A PqqD family protein from bacteria presents a mixed chemical problem: the site considered here combines nonpolar helix faces, a stretch of strand and several charged side chains, and an antibody Fv must cover the oily parts without leaving polar groups stranded. Every structure and every verdict on binding below is computed, not measured.

Target sequence: MSSRPKTPLNRYDALACVPVKSVAVEEHAAEDGTLVLSYPFGYRPMFQKIRRLVGRNPSSGFTRKVELDLLGVGVWHLIDGKTNVRTIIQRFARAHALDLKEAEVSVTLFLRSLGKKGLIGMR

Starting antibody: VH: QVQLVQSGAEVKKPGASVKVSCKASGYTSTKHDTNWVRQAPGQGLEWMGEIMANGWMKYYDEKFQGRVTMTRDTSISTAYMELSRLRSDDTAVYYCARTKIEEDNSLAYWGQGTTVTVSS VL: DIQMTQSPSFLSASVGDRVTITCRASQSVDTDVAWYQQKPEKAPKRLIYKADKLESGVPSRFSGSGSGTEFTLTISSLQPEDFATYYCQQDYGSGFTFGQGTKLEIK

Predicted starting complex, target first:
Amino acid sequence: MSSRPKTPLNRYDALACVPVKSVAVEEHAAEDGTLVLSYPFGYRPMFQKIRRLVGRNPSSGFTRKVELDLLGVGVWHLIDGKTNVRTIIQRFARAHALDLKEAEVSVTLFLRSLGKKGLIGMR
Amino acid sequence: QVQLVQSGAEVKKPGASVKVSCKASGYTSTKHDTNWVRQAPGQGLEWMGEIMANGWMKYYDEKFQGRVTMTRDTSISTAYMELSRLRSDDTAVYYCARTKIEEDNSLAYWGQGTTVTVSS
Amino acid sequence: DIQMTQSPSFLSASVGDRVTITCRASQSVDTDVAWYQQKPEKAPKRLIYKADKLESGVPSRFSGSGSGTEFTLTISSLQPEDFATYYCQQDYGSGFTFGQGTKLEIK
């Protein structure tokens, strides 16, 4: 029921959201500047509740890895929990000398993918 | 409409690698994510992983972590999936599939499939 | 991984029958479920996306419903060309898993 969609956010509301990195994400940088994000996954709410009831840490013991290339790393480093999506797009476009509309499309798709993976949330 | 054309059938020995290509043609778009799905003979569909259209992010199913590499070449609208250290149970048809922008992450466009046979 | 469990695994029905295939997710996937039809030696074809949205060019006898953990694909009046295997897939989580498939045979 918490998944029941309400009135969808319009573009301006989505651009005003502030992405926040999941505290569970571990970053592993490679020498070439690419990044592997490791995070716990596969943890169902029922299993976590059961583990707490029996006194175990709710860790799933299951780790997923996502690989970011240099441009993905560029956006990832702009996610500081204080900067909204619009500003992230503007900074990314400036840093990479990109057309602002092209940066908006690419950055918002990337942020949505991070959200689907549970790597970020929106405030 | 987008058409996905995959490279031809491959016969490999155990321990070898295979690299399957998937070229988008017709409507040019660099905004669609590419997924790879395989199907062993008589079996169901098995999702292998995805690569964003722009290559910024890749995600592999855990079963294939360490053996699969997904890449792309935007200049020729082509995605690649390479599977290493092949074994006989990797014998399957390998599909590339793409999403539509602004709908969801499900797979609107499918390649014709590439049969990979690994002879023990 | 979010597991998708289809039922039945095998179904035999007559032309004109109403057929329902169920898919259950191991956790809520909102409405992020798609349905695919696959005929022998062919690539899968998307029928339904976002649980209930019909793909362009798919006959209206196909419909989808559900949200959360329970999803159905319905064929309102089975036709001979509907002989195929049907798969559900979630696209909510980090990996996009398929159900094991439902093979539909026409009597």

Numbering runs sequentially along each chain rather than by an antibody scheme. Antibody residues are marked VH or VL, and unmarked residues belong to the target. Each round is compared with the template, the best design so far.

What follows from tyrosine in place of VH Lys31 in CDR-H1, together with aspartate in place of VH Asn105 in CDR-H3? The lysine only grazes Val105 and Leu109, and the asparagine hardly reaches Lys116.

The pair is predicted to strengthen binding, and both changes enter the template. The tyrosine rests against Val105 and Leu109, while the aspartate forms a salt bridge with Lys116. A ring plausibly suits the nonpolar patch, and an acid the lysine, but their contributions cannot be separated here.

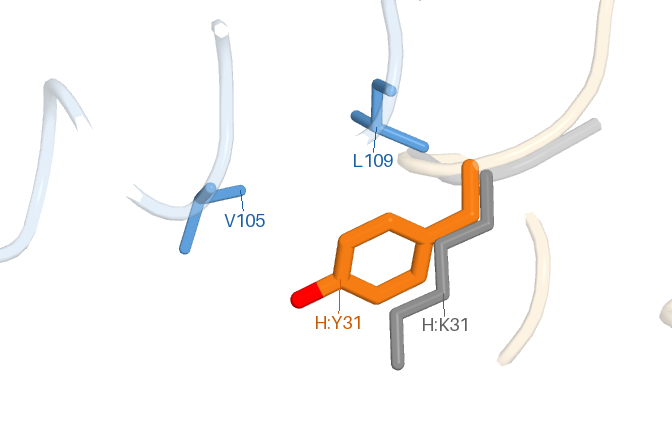
Tyrosine (orange) in place of VH Lys31 (gray, overlaid on the new pose), with target Val105 and Leu109 in blue. Each close-up shows one of several predicted models, with close polar atoms joined by dashes; the text goes by what most predictions agree on, which may be fewer bonds.

How does phenylalanine fare in place of VH Trp56? This CDR-H2 tryptophan makes a backbone hydrogen bond with Asp69 and lies against it in a pocket lined by Leu71, Gly72, Val75, Phe92, Ser106, Val107 and Phe110.

Predicted affinity is about the same, so the template stays. Phenylalanine keeps the backbone bond and much of the pocket, though it loses Val75 and Val107. The smaller ring apparently fills enough of the space.

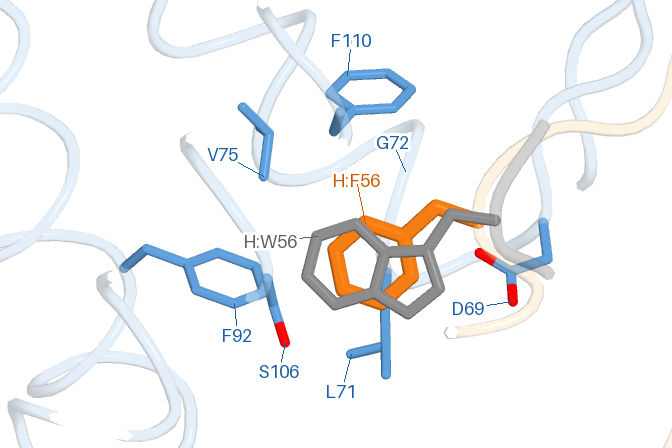
Phenylalanine in place of VH Trp56, with target Asp69, Leu71, Val75, Phe92 and Phe110.

What about threonine in place of VH Lys58, a CDR-H2 residue whose backbone hydrogen-bonds to that of Glu67?

Binding is expected to stay level, and the lysine remains. The same bond forms with threonine, and elsewhere VH Glu102 gains a backbone hydrogen bond with Arg112. A contact made through the main chain probably depends little on the side chain.

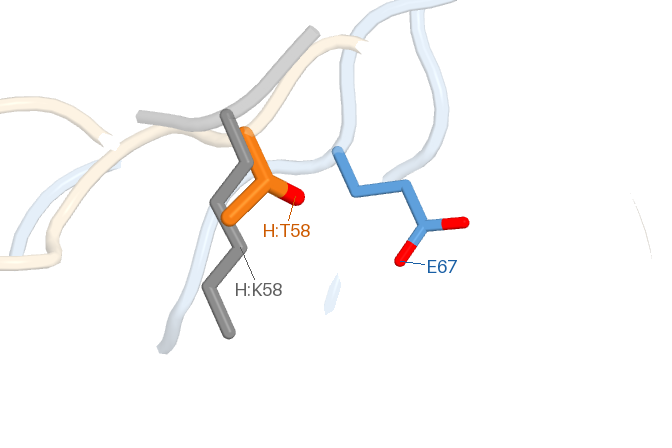
Threonine in place of VH Lys58, with target Glu67.

What happens with glycine in place of VH Trp56, the residue lying among Leu71, Phe92 and Phe110?

This change is expected to reduce affinity greatly and is discarded. No reliable pose emerges, so no new contacts can be described. Glycine has no side chain to fill the pocket and makes a loop more flexible, either of which could contribute.

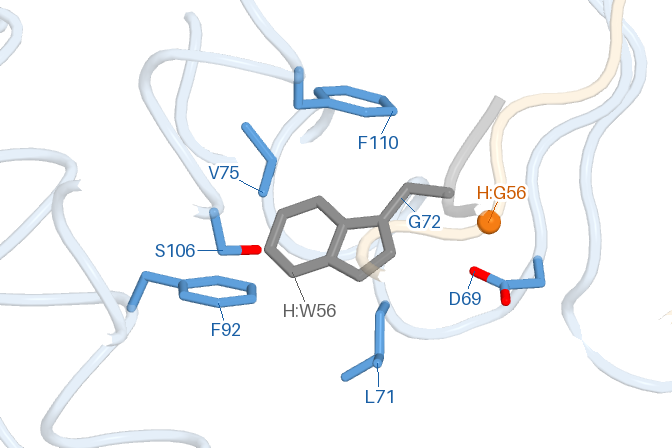
Glycine in place of VH Trp56, with target Asp69, Leu71, Phe92 and Phe110.

How does the design respond to arginine in place of VH Gly55 in CDR-H2 and tyrosine in place of VH Glu102 in CDR-H3? The glycine brushes Asp69, and the glutamate forms a salt bridge with Arg112.

Together they are predicted to weaken binding, and neither is kept. The arginine still only brushes Asp69, while the tyrosine trades the salt bridge for contact with Leu109. The lost charge pair may be responsible, or the loop may need glycine's freedom to bend.

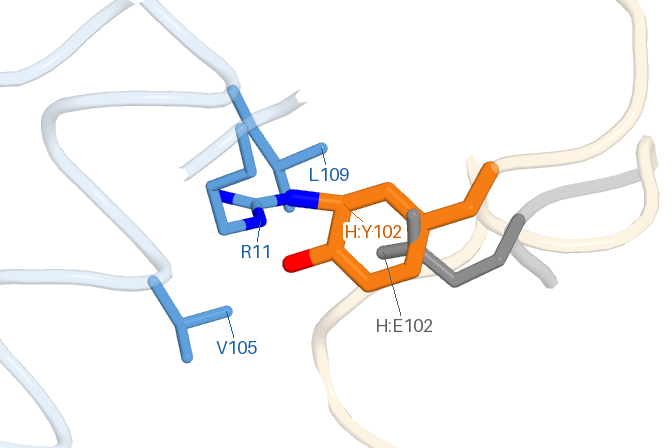
Tyrosine in place of VH Glu102, the old binder overlaid on the new pose, with target Arg11, Val105 and Leu109.

What does asparagine do in place of VL Ser94, a CDR-L3 residue in faint contact with Arg64?

It makes no appreciable difference to predicted binding, and serine stays. The asparagine hydrogen-bonds to Tyr39 and leans on Tyr39 and Arg64. These contacts may merely repay the cost of taking water away from the amide.

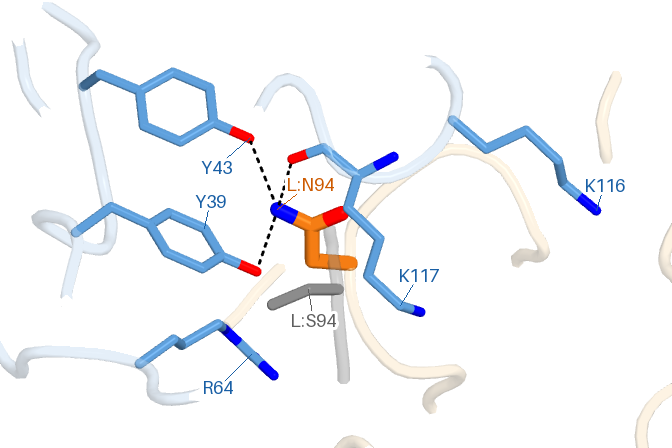
Asparagine in place of VL Ser94, with target Tyr39, Arg64 and Lys117.

What comes of methionine in place of VH Trp56, with its backbone bond to Asp69 and its ring in the helical pocket?

Affinity is expected to hold steady, and the template keeps tryptophan. Methionine preserves the backbone bond and touches Asp69, Leu71, Gly72 and Phe110. Elsewhere, hydrogen bonds appear between VH Asn54 and Ser106 and between VL Asp91 and Lys116, while VH Met52 leaves Phe110. The flexible side chain may adapt to the pocket, with the new bonds perhaps offsetting lost packing.

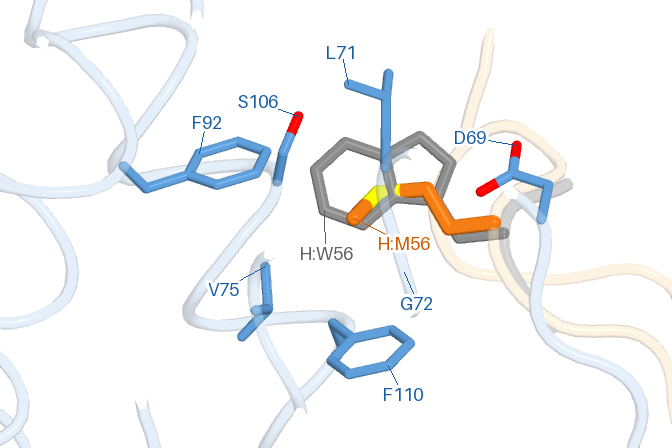
Methionine in place of VH Trp56, with target Asp69, Leu71, Gly72 and Phe110.

How does aspartate serve in place of VH Met57? This CDR-H2 methionine nestles among Val66, Leu68, Phe110, Ser113, Leu114 and Lys117.

The prediction is weaker binding, so methionine is retained. The pose shifts, and the aspartate touches Phe110 and hydrogen-bonds to Ser113 but loses the other neighbours. A short, charged group is probably a poor match for this largely oily hollow.

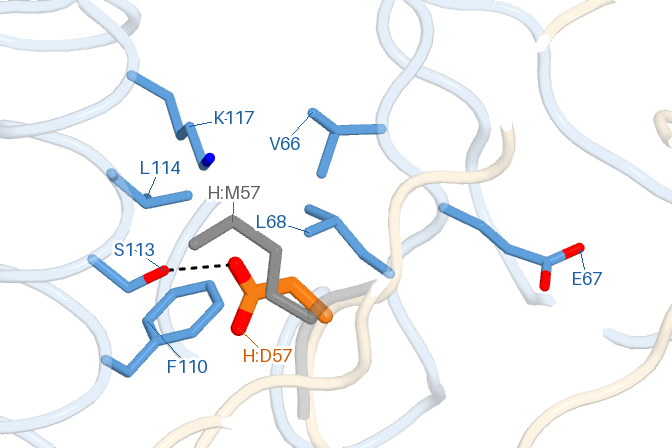
Aspartate in place of VH Met57, with target Val66, Leu68, Phe110, Ser113 and Leu114.

What results from glycine in place of VH Trp56 combined with isoleucine in place of VL Val29? The tryptophan fills its pocket, whereas the CDR-L1 valine has no consistent target contact.

The combination is expected to reduce affinity and is dropped. In a shifted pose, glycine merely skims Glu67, Leu68, Asp69, Gly72 and Phe110, and VL Asp91 gains a backbone hydrogen bond with Lys116. The emptied pocket is the likely cause. Isoleucine makes no lasting contact either, so it is unclear why the loss is milder than with glycine alone.

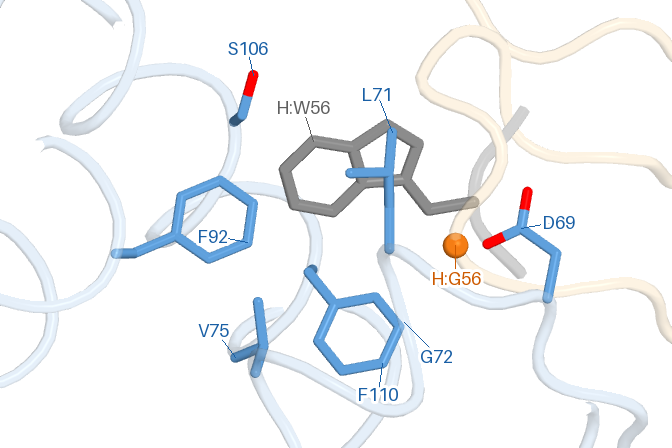
Glycine in place of VH Trp56, with target Asp69, Gly72, Phe92 and Phe110.

What is the effect of serine in place of VH Tyr31, whose ring rests on Val105 and Leu109?

Predicted binding is essentially unchanged, and tyrosine stays. Serine scarcely reaches Leu109, while VH Asp105 adds packing against Lys116. The ring thus seems dispensable, which hints that the aspartate mattered more in the first round.

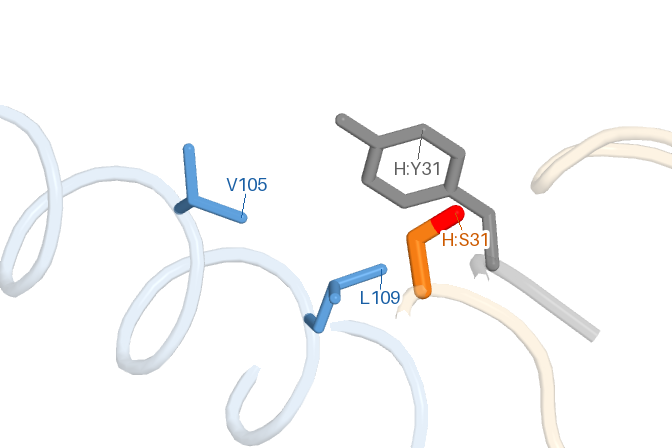
Serine in place of VH Tyr31, with target Val105 and Leu109.

How does glutamate perform in place of VH Asp105, the salt-bridge partner of Lys116?

The two acids come out alike in predicted affinity, so aspartate remains. Although the pose shifts, glutamate keeps the bridge and lies against Lys116. Charge appears to count for more here than length.

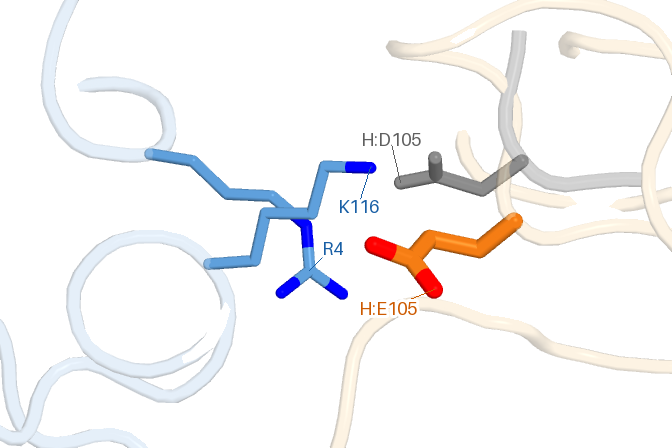
Glutamate in place of VH Asp105, with target Arg4 and Lys116.

What does leucine bring in place of VH Trp56, whose contacts extend from Asp69 to Val75 and Phe92?

It is predicted to weaken binding sharply and is not adopted. Leucine keeps the backbone bond and touches Leu71, Gly72 and Phe110. Those contacts resemble methionine's, so they do not explain the gap. Perhaps a branched side chain fits less well than a flat ring or a pliable chain.

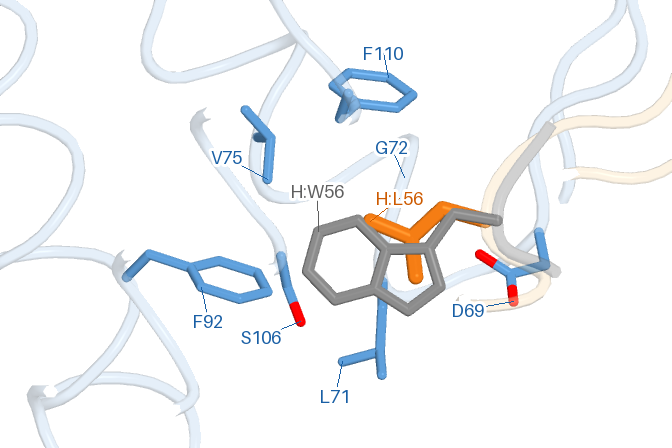
Leucine in place of VH Trp56, with target Leu71, Gly72, Phe92 and Phe110.

What follows from phenylalanine in place of VH Asn54, a CDR-H2 residue that hydrogen-bonds to the backbone of Ser106?

The change is expected to enhance affinity and joins the template. The ring lies on Ser106 and Leu109. As the pose shifts, VH Ala53 meets Phe110, and VH Met52 moves from Leu109 and Phe110 to Lys117. Covering this helix face is probably worth more than the hydrogen bond given up.

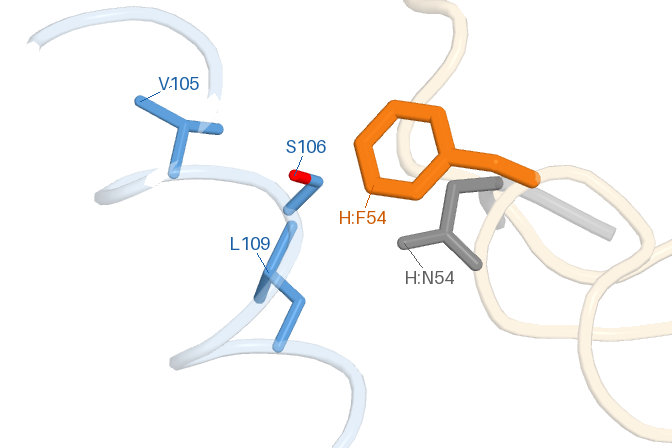
Phenylalanine in place of VH Asn54, with target Val105, Ser106 and Leu109.

And tryptophan in place of VH Ala53, the adjacent residue that now touches Phe110?

A large drop in affinity is predicted, and alanine stays. The tryptophan settles on Leu109 in a shifted pose, and VH Phe54 loses that contact. VH Met52 returns from Lys117 to Phe110, while VH Met57 picks up Lys117. The bulky ring likely competes with its neighbour and disturbs the seating of the loop.

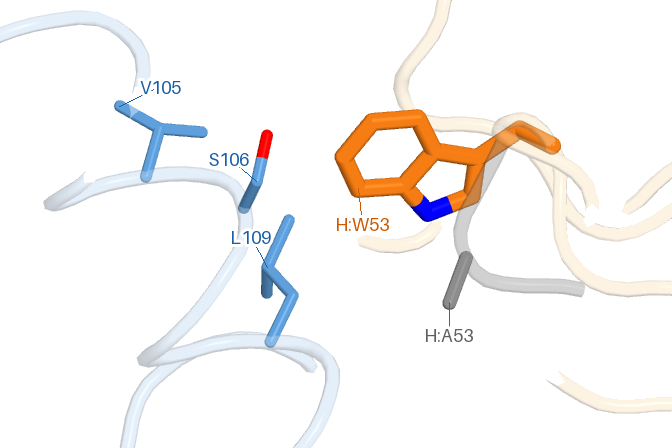
Tryptophan in place of VH Ala53, the old binder overlaid on the new pose, with target Val105, Ser106 and Leu109.

How does aspartate fare in place of VH Tyr59? This CDR-H2 tyrosine hydrogen-bonds to Arg64 and lies along Arg64, Lys65 and Val66.

Binding is predicted to strengthen, and the template takes the aspartate. It forms salt bridges with Arg64 and Lys117 and touches Val66 and Lys117. Nearby, VH Met52 gains Ser113, VH Trp56 gains Val75 and VH Met57 gains Lys117, while VH Ala53 leaves Phe110. An acid between these basic side chains plausibly serves better than a neutral ring.

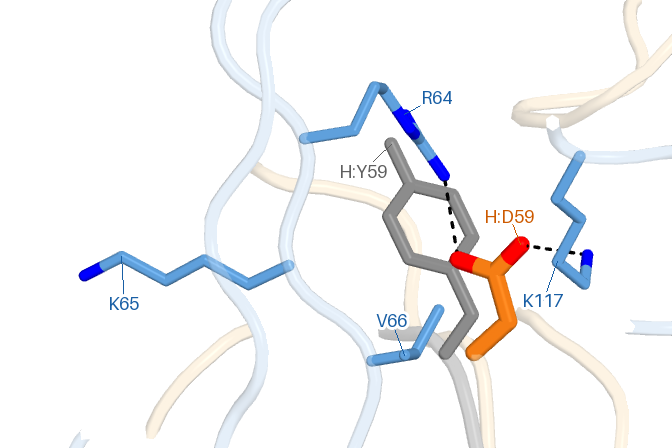
Aspartate in place of VH Tyr59, with target Arg64, Lys65, Val66 and Lys117.

What happens with tyrosine in place of VL Gln27, a CDR-L1 residue that just reaches Gly42?

Expected affinity hardly moves, and glutamine is kept. The tyrosine lies against Phe41 and Ser60, but VL Lys50 comes near the like-charged Lys116 and VH Met57 loses Leu114. The gains and costs may cancel.

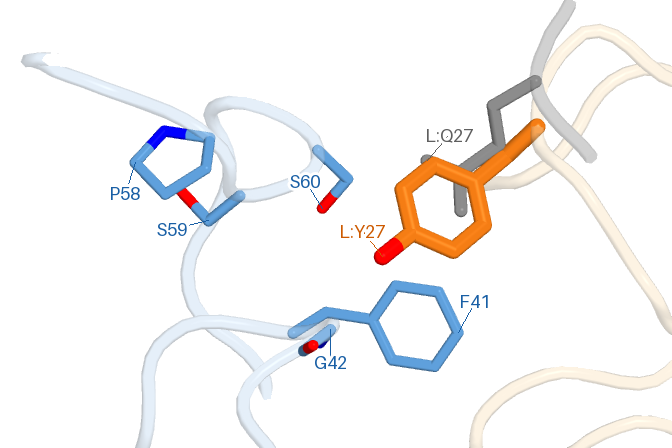
Tyrosine in place of VL Gln27, with target Phe41, Gly42 and Ser60.

What comes of glutamate in place of VL Ser94? In the current template, this serine hydrogen-bonds to Tyr39 and Arg64 and touches Lys117.

The change is expected to reduce affinity, so serine remains. Glutamate loses those contacts and rests on Phe41, forming no salt bridge. It may be too long for this polar niche, or repelled by the acids already paired with Arg64; the shorter, neutral asparagine is tolerated in an earlier template.

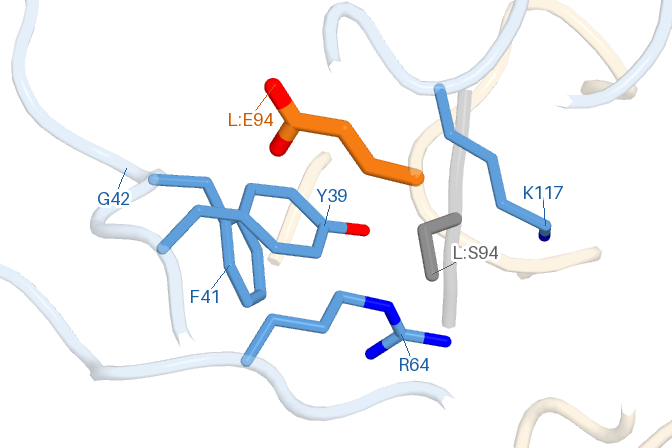
Glutamate in place of VL Ser94, with target Tyr39, Phe41, Arg64 and Lys117.

The best design overall carries VH Tyr31, VH Phe54, VH Asp59 and VH Asp105. Its interface is modelled with confidence, and it is predicted to bind far more strongly than the starting antibody.

Final sequence: VH: QVQLVQSGAEVKKPGASVKVSCKASGYTSTYHDTNWVRQAPGQGLEWMGEIMAFGWMKDYDEKFQGRVTMTRDTSISTAYMELSRLRSDDTAVYYCARTKIEEDDSLAYWGQGTTVTVSS VL: DIQMTQSPSFLSASVGDRVTITCRASQSVDTDVAWYQQKPEKAPKRLIYKADKLESGVPSRFSGSGSGTEFTLTISSLQPEDFATYYCQQDYGSGFTFGQGTKLEIK

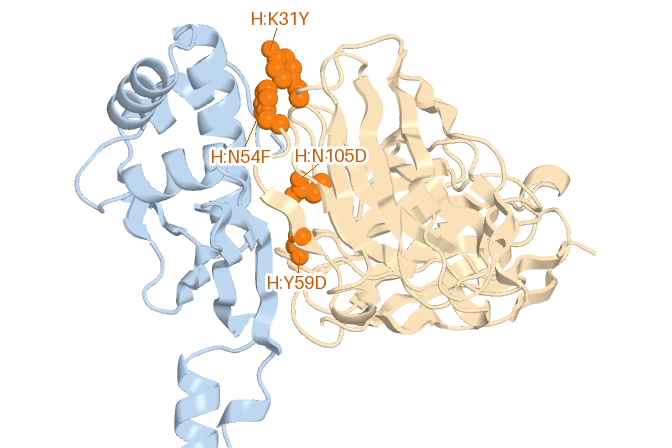
The whole final complex, with the target pale blue, the antibody pale orange and side chains that differ from the start as orange spheres.

The predictions favor an interface carried by CDR-H2. VH position 56 suits tryptophan, phenylalanine or methionine in the pocket by Leu71 and Phe110, VH position 57 suits nonpolar methionine, and VH position 54 benefits from a ring over Leu109. Backbone hydrogen bonds to Glu67 and Asp69 align the loop.

Around this core, they favor acids that can reach basic residues: VH Asp59 by Arg64 and Lys117, and either acid at VH position 105 by Lys116. VH Glu50 and VL Asp1 also form salt bridges, though no round tests them. VL position 94 suits a small, neutral polar side chain, while VH positions 31 and 58 and VL position 27 tolerate the alternatives tried.

The changes to avoid, all predicted to weaken binding, are glycine or leucine at VH position 56, aspartate at VH position 57, a bulky ring at VH position 53, glutamate at VL position 94, and the pairing of VH Arg55 with VH Tyr102.